The target is a colicin D immunity protein domain-containing protein from Opitutus sp. ER46, or possibly one domain of it.

Target sequence: MSRPLGILEEGKMKKIHKDCIKKYIELIGQYDSGDIDASAFEVLYIRKFKRESIDLPKDVFEELDRLFGDVDAYSPDDRDRVIGSIDEGALRMSAKRTLSALRLVCGIT

The starting binder is a 77-residue minibinder: MSKRTLKPWLKNSKAYVKIIGLDDPEVKRGLEYFKKVVESNDEEKYREAFWPLWRLHRKVKNLLIEELREEREEEEQ

Predicted structure:
Amino acid sequence: MSRPLGILEEGKMKKIHKDCIKKYIELIGQYDSGDIDASAFEVLYIRKFKRESIDLPKDVFEELDRLFGDVDAYSPDDRDRVIGSIDEGALRMSAKRTLSALRLVCGIT
Amino acid sequence: MSKRTLKPWLKNSKAYVKIIGLDDPEVKRGLEYFKKVVESNDEEKYREAFWPLWRLHRKVKNLLIEELREEREEEEQ
């Protein structure tokens, strides 16, 4: 029984996207569940998004970009807040929104 | 590339520069360039400017935060 060549070549592209999205789900989920704190999440998320080399679908990228803006705006110390800063409550809501959106894209409920 | 992050970064960076009273020609030229990119409504230019604008935004934000920290430290003496 022979394998269709086209399926093998194109299937890896879709798998690569899903695997990348699942890694974001894992990281954001660790923050959402409280397994890591906001300080650790901030460092890990910025690092991951800045190093992202995969050309993700537009809808996915827009959700990750929106969360990046909120992670960037997060100020852990109220005394360091400036115009545009957000607190941890807002960061948690933003992360939960992105987590839900990514789970839907991957068919995880 | 999303416009959602570039516009706030540009707006806030201009505010930070004004509050600090920063007189750095390189920063001022950078902000003027990024203003033109945002006004162009050109997604390819947005993509090219995304990380440079983020870096400029972080630079001026951190300068303002450092000023706030220095003021607090002086008040605690």
């Amino acid at each position: 029984m022979s394998r269709p060549l086209g399926i093998l070549e194109e299937g890896k592209m879709k798998k690569i996207h899903k695997d990348c999205i699942k890694k974001y789900i894992e990281l954001i989920g660790q923050y959402d569940s409280g397994d890591i704190d906001a300080s650790a999440f901030e460092v890990l998320y910025i690092r991951k998004f800045k190093r992202e080399s995969i050309d993700l679908p537009k809808d996915v990228f827009e959700e990750l970009d929106r969360l990046f803006g909120d992670v960037d705006a997060y100020s852990p110390d109220d005394r360091d807040r400036v115009i545009g800063s957000i607190d941890e409550g807002a960061l948690r809501m933003s992360a939960k929104r992105t987590l839900s959106a990514l789970r839907l894209v991957c068919g995880i409920t | 590339m999303s416009k959602r992050t570039l516009k706030p970064w540009l707006k806030n960076s201009k505010a930070y520069v004004k509050i600090i009273g920063l007189d750095d020609p390189e920063v001022k030229r950078g902000l003027e360039y990024f203003k033109k990119v945002v006004e162009s409504n050109d997604e390819e230019k947005y993509r090219e400017a995304f990380w440079p604008l983020w870096r400029l935004h972080r630079k001026v934000k951190n300068l303002l935060i450092e000023e706030l920290r220095e003021e607090r430290e002086e008040e605690e003496q």

The target's site is mostly helical, with a hydrophobic patch (Ile46, Phe49, Phe61, Phe68), acidic residues (Asp65, Asp72, Asp80) and a loop carrying Val82 and Ile83. The binder meets it mainly through helices 1 and 3.

All structures and effects on binding here are computed estimates, not measurements. Each design is compared with the incumbent, the best so far. Mutated residues are always the binder's, and their contact partners the target's.

## Design 1: positions 5 and 12

Leucine goes in place of Thr5, which hydrogen-bonds to Asp65, and isoleucine in place of Asn12, which rests against Ile83. The pair is predicted to weaken binding greatly. No reliable complex emerges; leucine's inability to hydrogen-bond with the carboxylate may contribute.

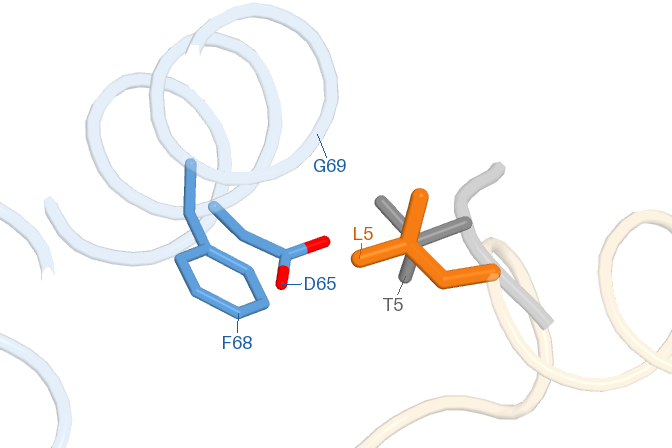
Leucine in place of Thr5 near target Asp65 and Phe68, with the old side chain gray, the new orange and target residues blue. In every panel, a dashed line is a polar contact in that particular model; the discussion ignores those that don't recur across predictions.

## Design 2: positions 1 and 24

Glycine goes in place of Met1, which lies against Phe61, and isoleucine in place of Asp24, which has no lasting contact. Predicted affinity turns out higher, making this the incumbent. Gly1 only grazes Phe61 and Asp65, and Ile24 stays clear. Binder Glu43 gains a salt bridge to target Lys58, which may help, though neither mutation obviously explains it.

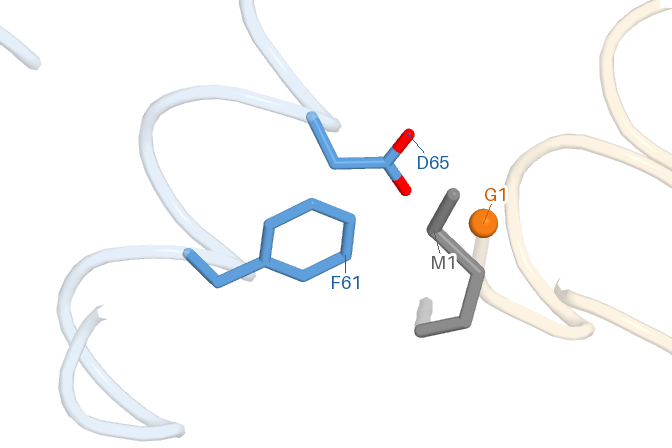
Glycine in place of Met1 by target Phe61 and Asp65, with the old binder overlaid on the new pose.

## Design 3: positions 9 and 44

Phenylalanine goes in place of Trp9, which contacts Phe68, and arginine in place of Glu44, which has no regular partner. These mutations are expected to improve binding and are carried forward. Phe9 meets both Phe68 and Asp72, while Arg44 remains unengaged. The smaller ring may fit better, though the added positive charge could also matter.

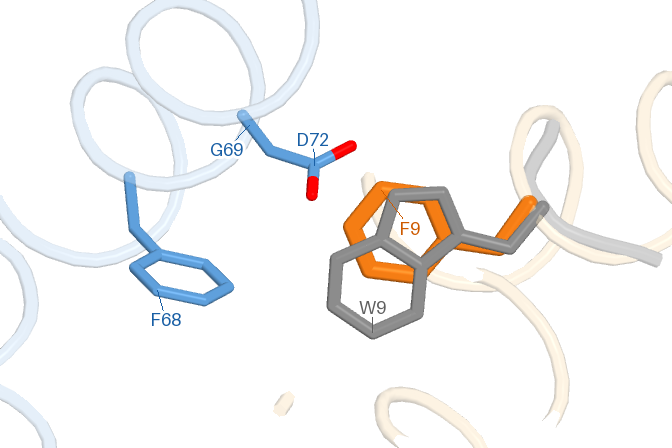
Phenylalanine in place of Trp9 by target Phe68, Gly69 and Asp72.

## Design 4: positions 9 and 61

Lysine goes in place of Phe9, which touches Phe68 and Asp72, and glycine in place of Lys61, which contacts Val82 and hydrogen-bonds to Asp72's backbone. The binder is now predicted to bind far less readily. Its placement becomes uncertain. Plausibly, charge suits the aromatic contact poorly, while glycine removes an anchor and loosens the helix.

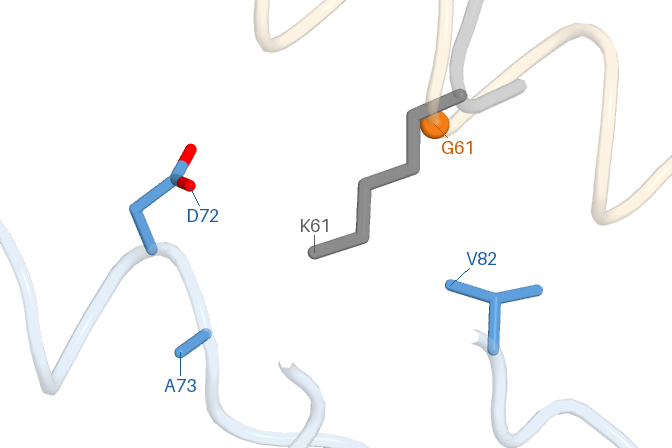
Glycine in place of Lys61, overlaid on the earlier pose by target Asp72 and Val82.

## Design 5: positions 19 and 50

Alanine goes in place of Ile19, which brushes Ile83, and methionine in place of Phe50, which leans on Phe68. This is a large predicted loss for binding. No trustworthy pose results. Flexible methionine may be a poor substitute for ring-to-ring packing, or alanine may undersupport the fold.

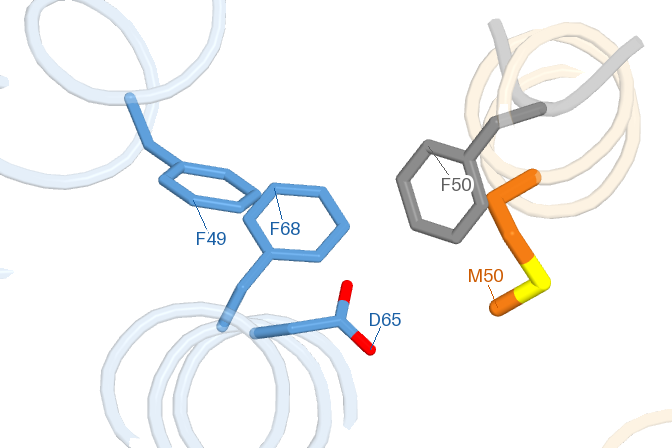
Methionine in place of Phe50, overlaid on the earlier pose by target Phe49 and Phe68.

## Design 6: positions 8 and 68

Lysine goes in place of both Pro8, which has no persistent contact, and Leu68, which skims Arg81 and Val82. Once these mutations are made, the modelled interaction is strengthened, giving a new incumbent. Lys8 hydrogen-bonds to Gly69's backbone and Lys68 settles against Val82, although binder Asn12 leaves Ile83. Lysine's reach probably helps, as might removing proline from a helix.

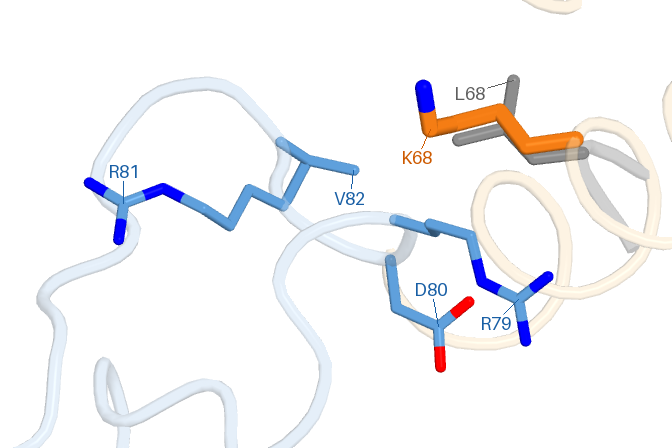
Lysine in place of Leu68 by target Asp80, Arg81 and Val82.

## Design 7: positions 55 and 65

Lysine goes in place of Arg55, which sits near the like-charged Lys50, and tryptophan in place of Ile65, which presses on Asp80. The computation predicts much weaker binding. Lys55 is clear of the target, and Trp65 keeps the Asp80 contact while adding a hydrogen bond to its backbone. These apparently favorable changes don't explain the result.

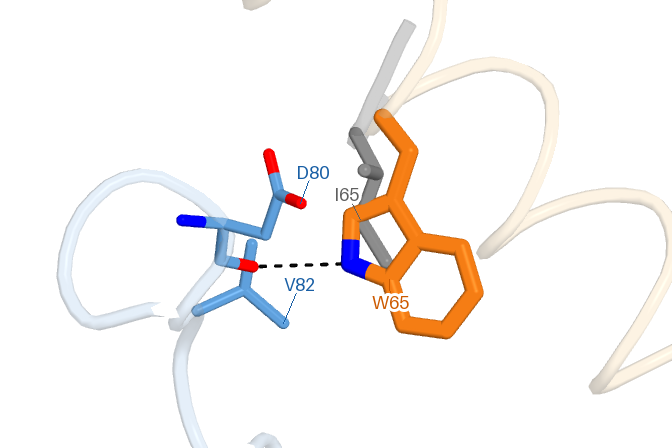
Tryptophan in place of Ile65 by target Asp80 and Val82.

## Design 8: positions 19 and 64

Leucine goes in place of Ile19, at the edge of Ile83, and tryptophan in place of Leu64, which contacts Val82. Computed affinity turns out far lower. Leu19 loses touch and Trp64 stays on Val82, but binder Lys68 leaves Val82 and binder Glu43 loses its salt bridge. The bulky ring may crowd the loop.

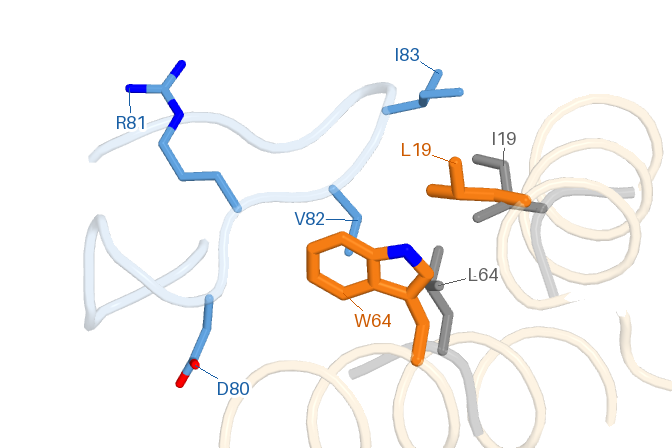
Tryptophan in place of Leu64 and leucine in place of Ile19, by target Val82 and Ile83.

## Design 9: positions 43 and 72

Leucine goes in place of Glu43, the partner of Lys58, and phenylalanine in place of Arg72. That arginine pairs with Asp80 and, despite their like charges, lies along Arg79 and hydrogen-bonds to its backbone. The mutations are expected to weaken binding severely. No dependable pose is found, perhaps because neither replacement can form a salt bridge.

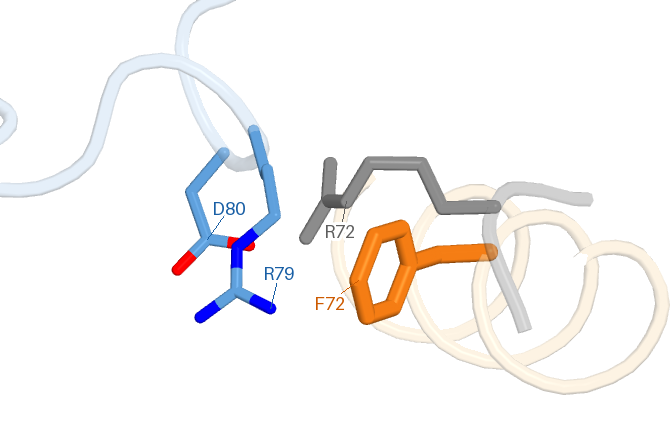
Phenylalanine in place of Arg72 by target Arg79 and Asp80.

## Design 10: positions 43 and 61

Alanine goes in place of Glu43, which pairs with Lys58, and asparagine in place of Lys61, which spans Asp72's backbone and Val82. This binder should, by prediction, engage much less readily. The complex is poorly defined. Alanine has no charge to offer, and asparagine, like glycine earlier, probably lacks lysine's reach.

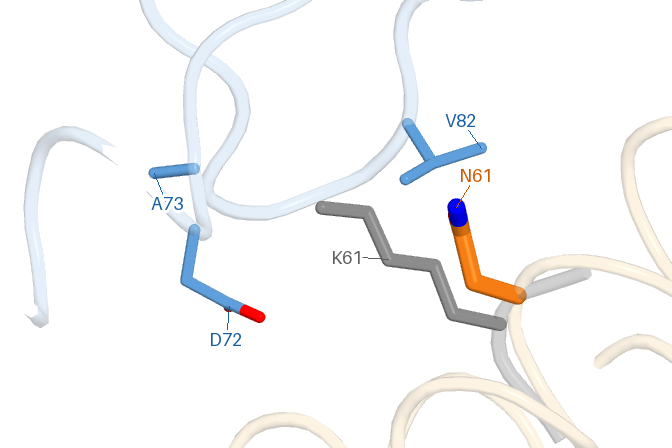
Asparagine in place of Lys61, overlaid on the earlier pose by target Asp72 and Val82.

## Design 11: positions 57 and 58

Arginine goes in place of His57, which hydrogen-bonds to Asp72, and histidine in place of Arg58, which binds Asp72's carboxylate and backbone. The swap is a heavy computed loss. Arg57 takes over the salt bridge, but His58 hardly reaches Asp72. Binder Trp54 leaves Ile46, while binder Phe50 gains Phe49. Geometry apparently matters as well as charge.

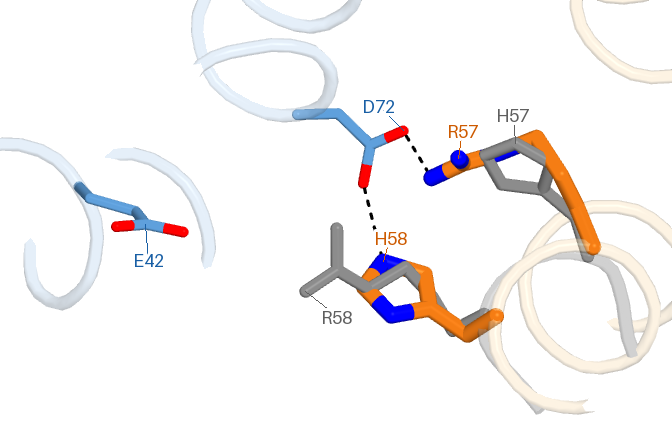
Arginine in place of His57 and histidine in place of Arg58, by target Glu42 and Asp72.

## Design 12: positions 2 and 72

Alanine goes in place of Ser2, which hydrogen-bonds to Asp65, and threonine in place of Arg72, which holds Arg79 and Asp80. With both made, the modelled interaction is badly undermined. Ala2 touches Phe61 and bonds to Asp65 through its own backbone, but Thr72 contacts nothing consistently and binder Glu43's bridge disappears. Losing the arginine seems the likelier cause.

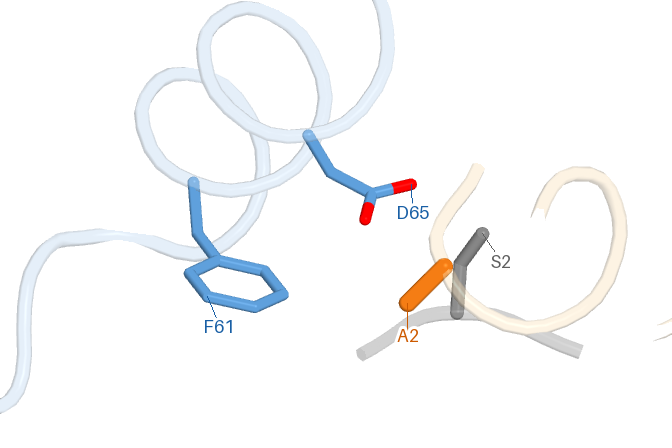
Alanine in place of Ser2 by target Phe61 and Asp65.

## Design 13: positions 54 and 58

Valine goes in place of Trp54, which covers Ile46 and Phe68 and hydrogen-bonds to Asp72, and lysine in place of Arg58, another Asp72 partner. Binding is predicted to weaken sharply. Val54 retains only Phe68, and Lys58 keeps the salt bridge without the backbone bond. Binder Ser2, Lys8 and Glu43 also lose their polar contacts, suggesting the whole interface shifts.

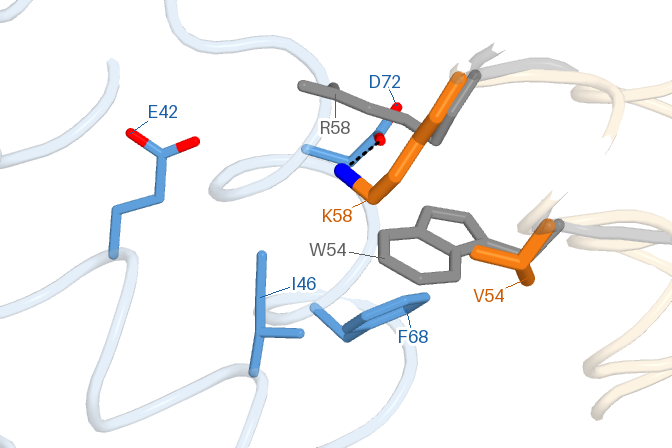
Valine in place of Trp54 and lysine in place of Arg58, by target Ile46, Phe68 and Asp72.

## Design 14: positions 2 and 4

Lysine goes in place of Ser2, bonded to Asp65, and glutamine in place of Arg4, which grazes Arg66. Predicted affinity comes out lower. Lys2 lies on Phe61 without bonding to Asp65, Gln4 makes no lasting contact, and binder Glu43's bridge goes. A short hydroxyl may suit this aspartate better than a long cation.

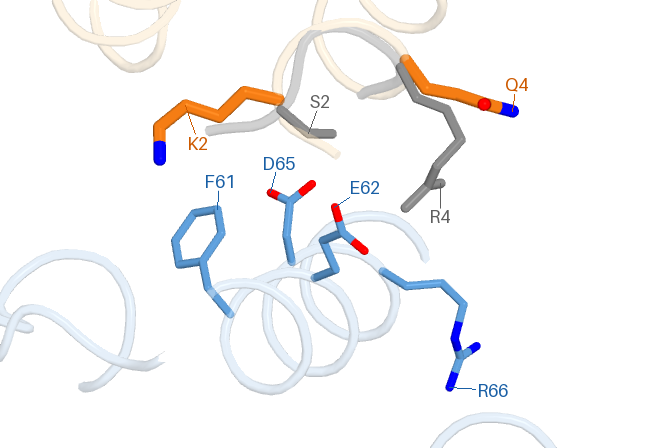
Lysine in place of Ser2 and glutamine in place of Arg4, by target Phe61, Asp65 and Arg66.

## Design 15: positions 1 and 51

Methionine returns in place of Gly1, which skims Phe61 and Asp65, and tyrosine goes in place of Trp51, which contacts Phe49, Lys50 and Phe68. This is expected to weaken binding. Met1 makes only glancing contacts, and Tyr51 keeps just Lys50, which binder Trp54 now touches and binder Arg55 leaves. The smaller ring probably covers too little of the hydrophobic patch.

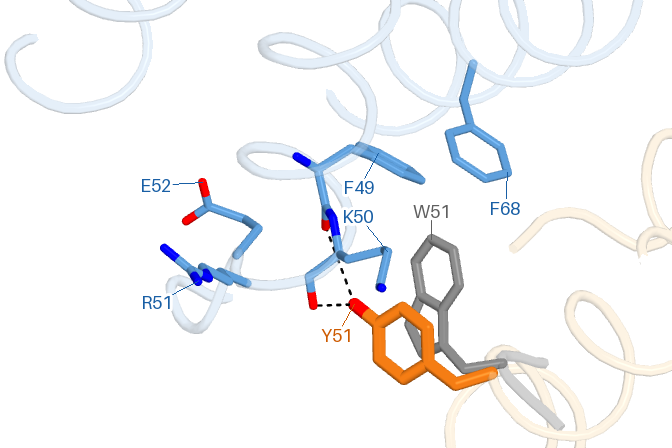
Tyrosine in place of Trp51 by target Phe49, Lys50 and Phe68.

## Design 16: positions 54 and 57

Methionine goes in place of Trp54, which sits on Ile46 and Phe68, and lysine in place of His57; both old residues hydrogen-bond to Asp72. The modelled binder now binds far less readily. It finds no convincing pose. Methionine, like valine, lacks tryptophan's broad face and hydrogen-bond donor, which may be the problem.

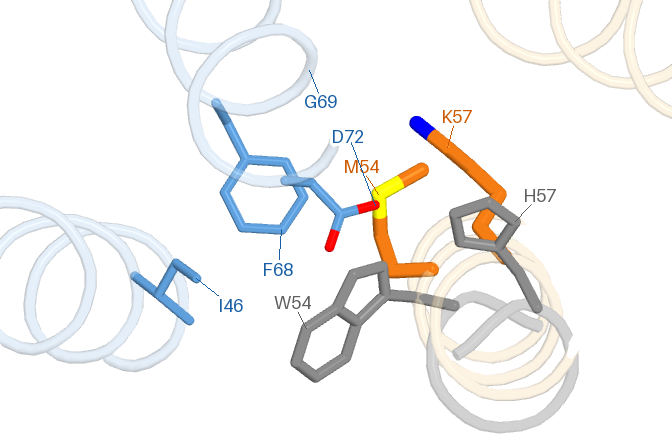
Methionine in place of Trp54 and lysine in place of His57, by target Ile46, Phe68 and Asp72.

## Design 17: positions 16 and 50

Lysine goes in place of Tyr16, which contacts Val82 and Ile83 and hydrogen-bonds to the latter's backbone, and isoleucine in place of Phe50, which meets Phe68. The pair is a major predicted loss. Lys16 preserves tyrosine's contacts, but Ile50 disengages. Binder Thr5 gains Phe68, while binder Ser2 loses Asp65 and binder Lys61 loses Val82. As with methionine, the missing ring at 50 is a plausible cause.

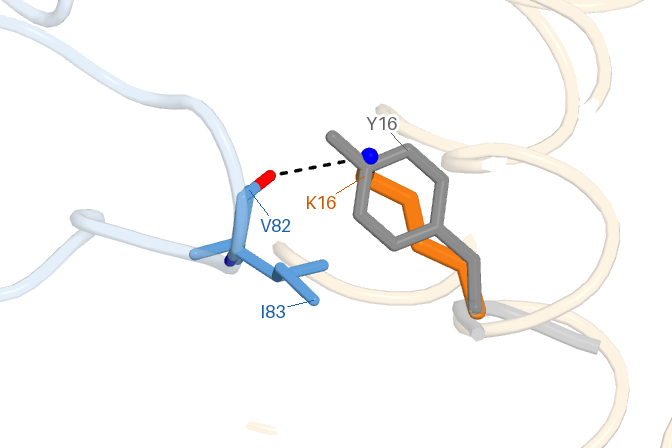
Lysine in place of Tyr16 by target Val82 and Ile83.

## The overall best

Design 6 is the best, with a confidently modelled interface and far better predicted binding than the start. It carries Gly1, Lys8, Phe9, Ile24, Arg44 and Lys68.

Final sequence: GSKRTLKKFLKNSKAYVKIIGLDIPEVKRGLEYFKKVVESNDERKYREAFWPLWRLHRKVKNLLIEEKREEREEEEQ

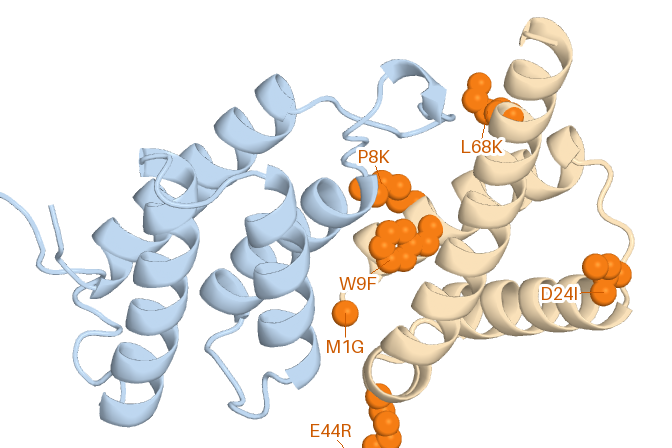
The final complex, with the target pale blue, the binder pale orange and side chains differing from the start as orange spheres.

Because mutations came in pairs, individual preferences are inferences. The predictions favor aromatic cover for target Phe68 and its neighbors, from binder Phe9, Phe50, Trp51 and Trp54. They favor precisely placed donors around target Asp72, from binder Trp54, His57, Arg58 and Lys61, and small hydroxyl side chains at binder positions 2 and 5 for target Asp65.

Around the edges, the preferred design has binder Lys8 reaching target Gly69, binder Glu43 pairing with target Lys58, and binder Arg69 and Arg72 pairing with target Asp80. Binder Tyr16, Leu64 and Lys68 line the target's Val82 loop. The predictions argue against shrinking the aromatics at 50, 51 and 54, rearranging the Asp72 donors, stripping the charges from 43, 61 or 72, and placing tryptophan at 64 or 65.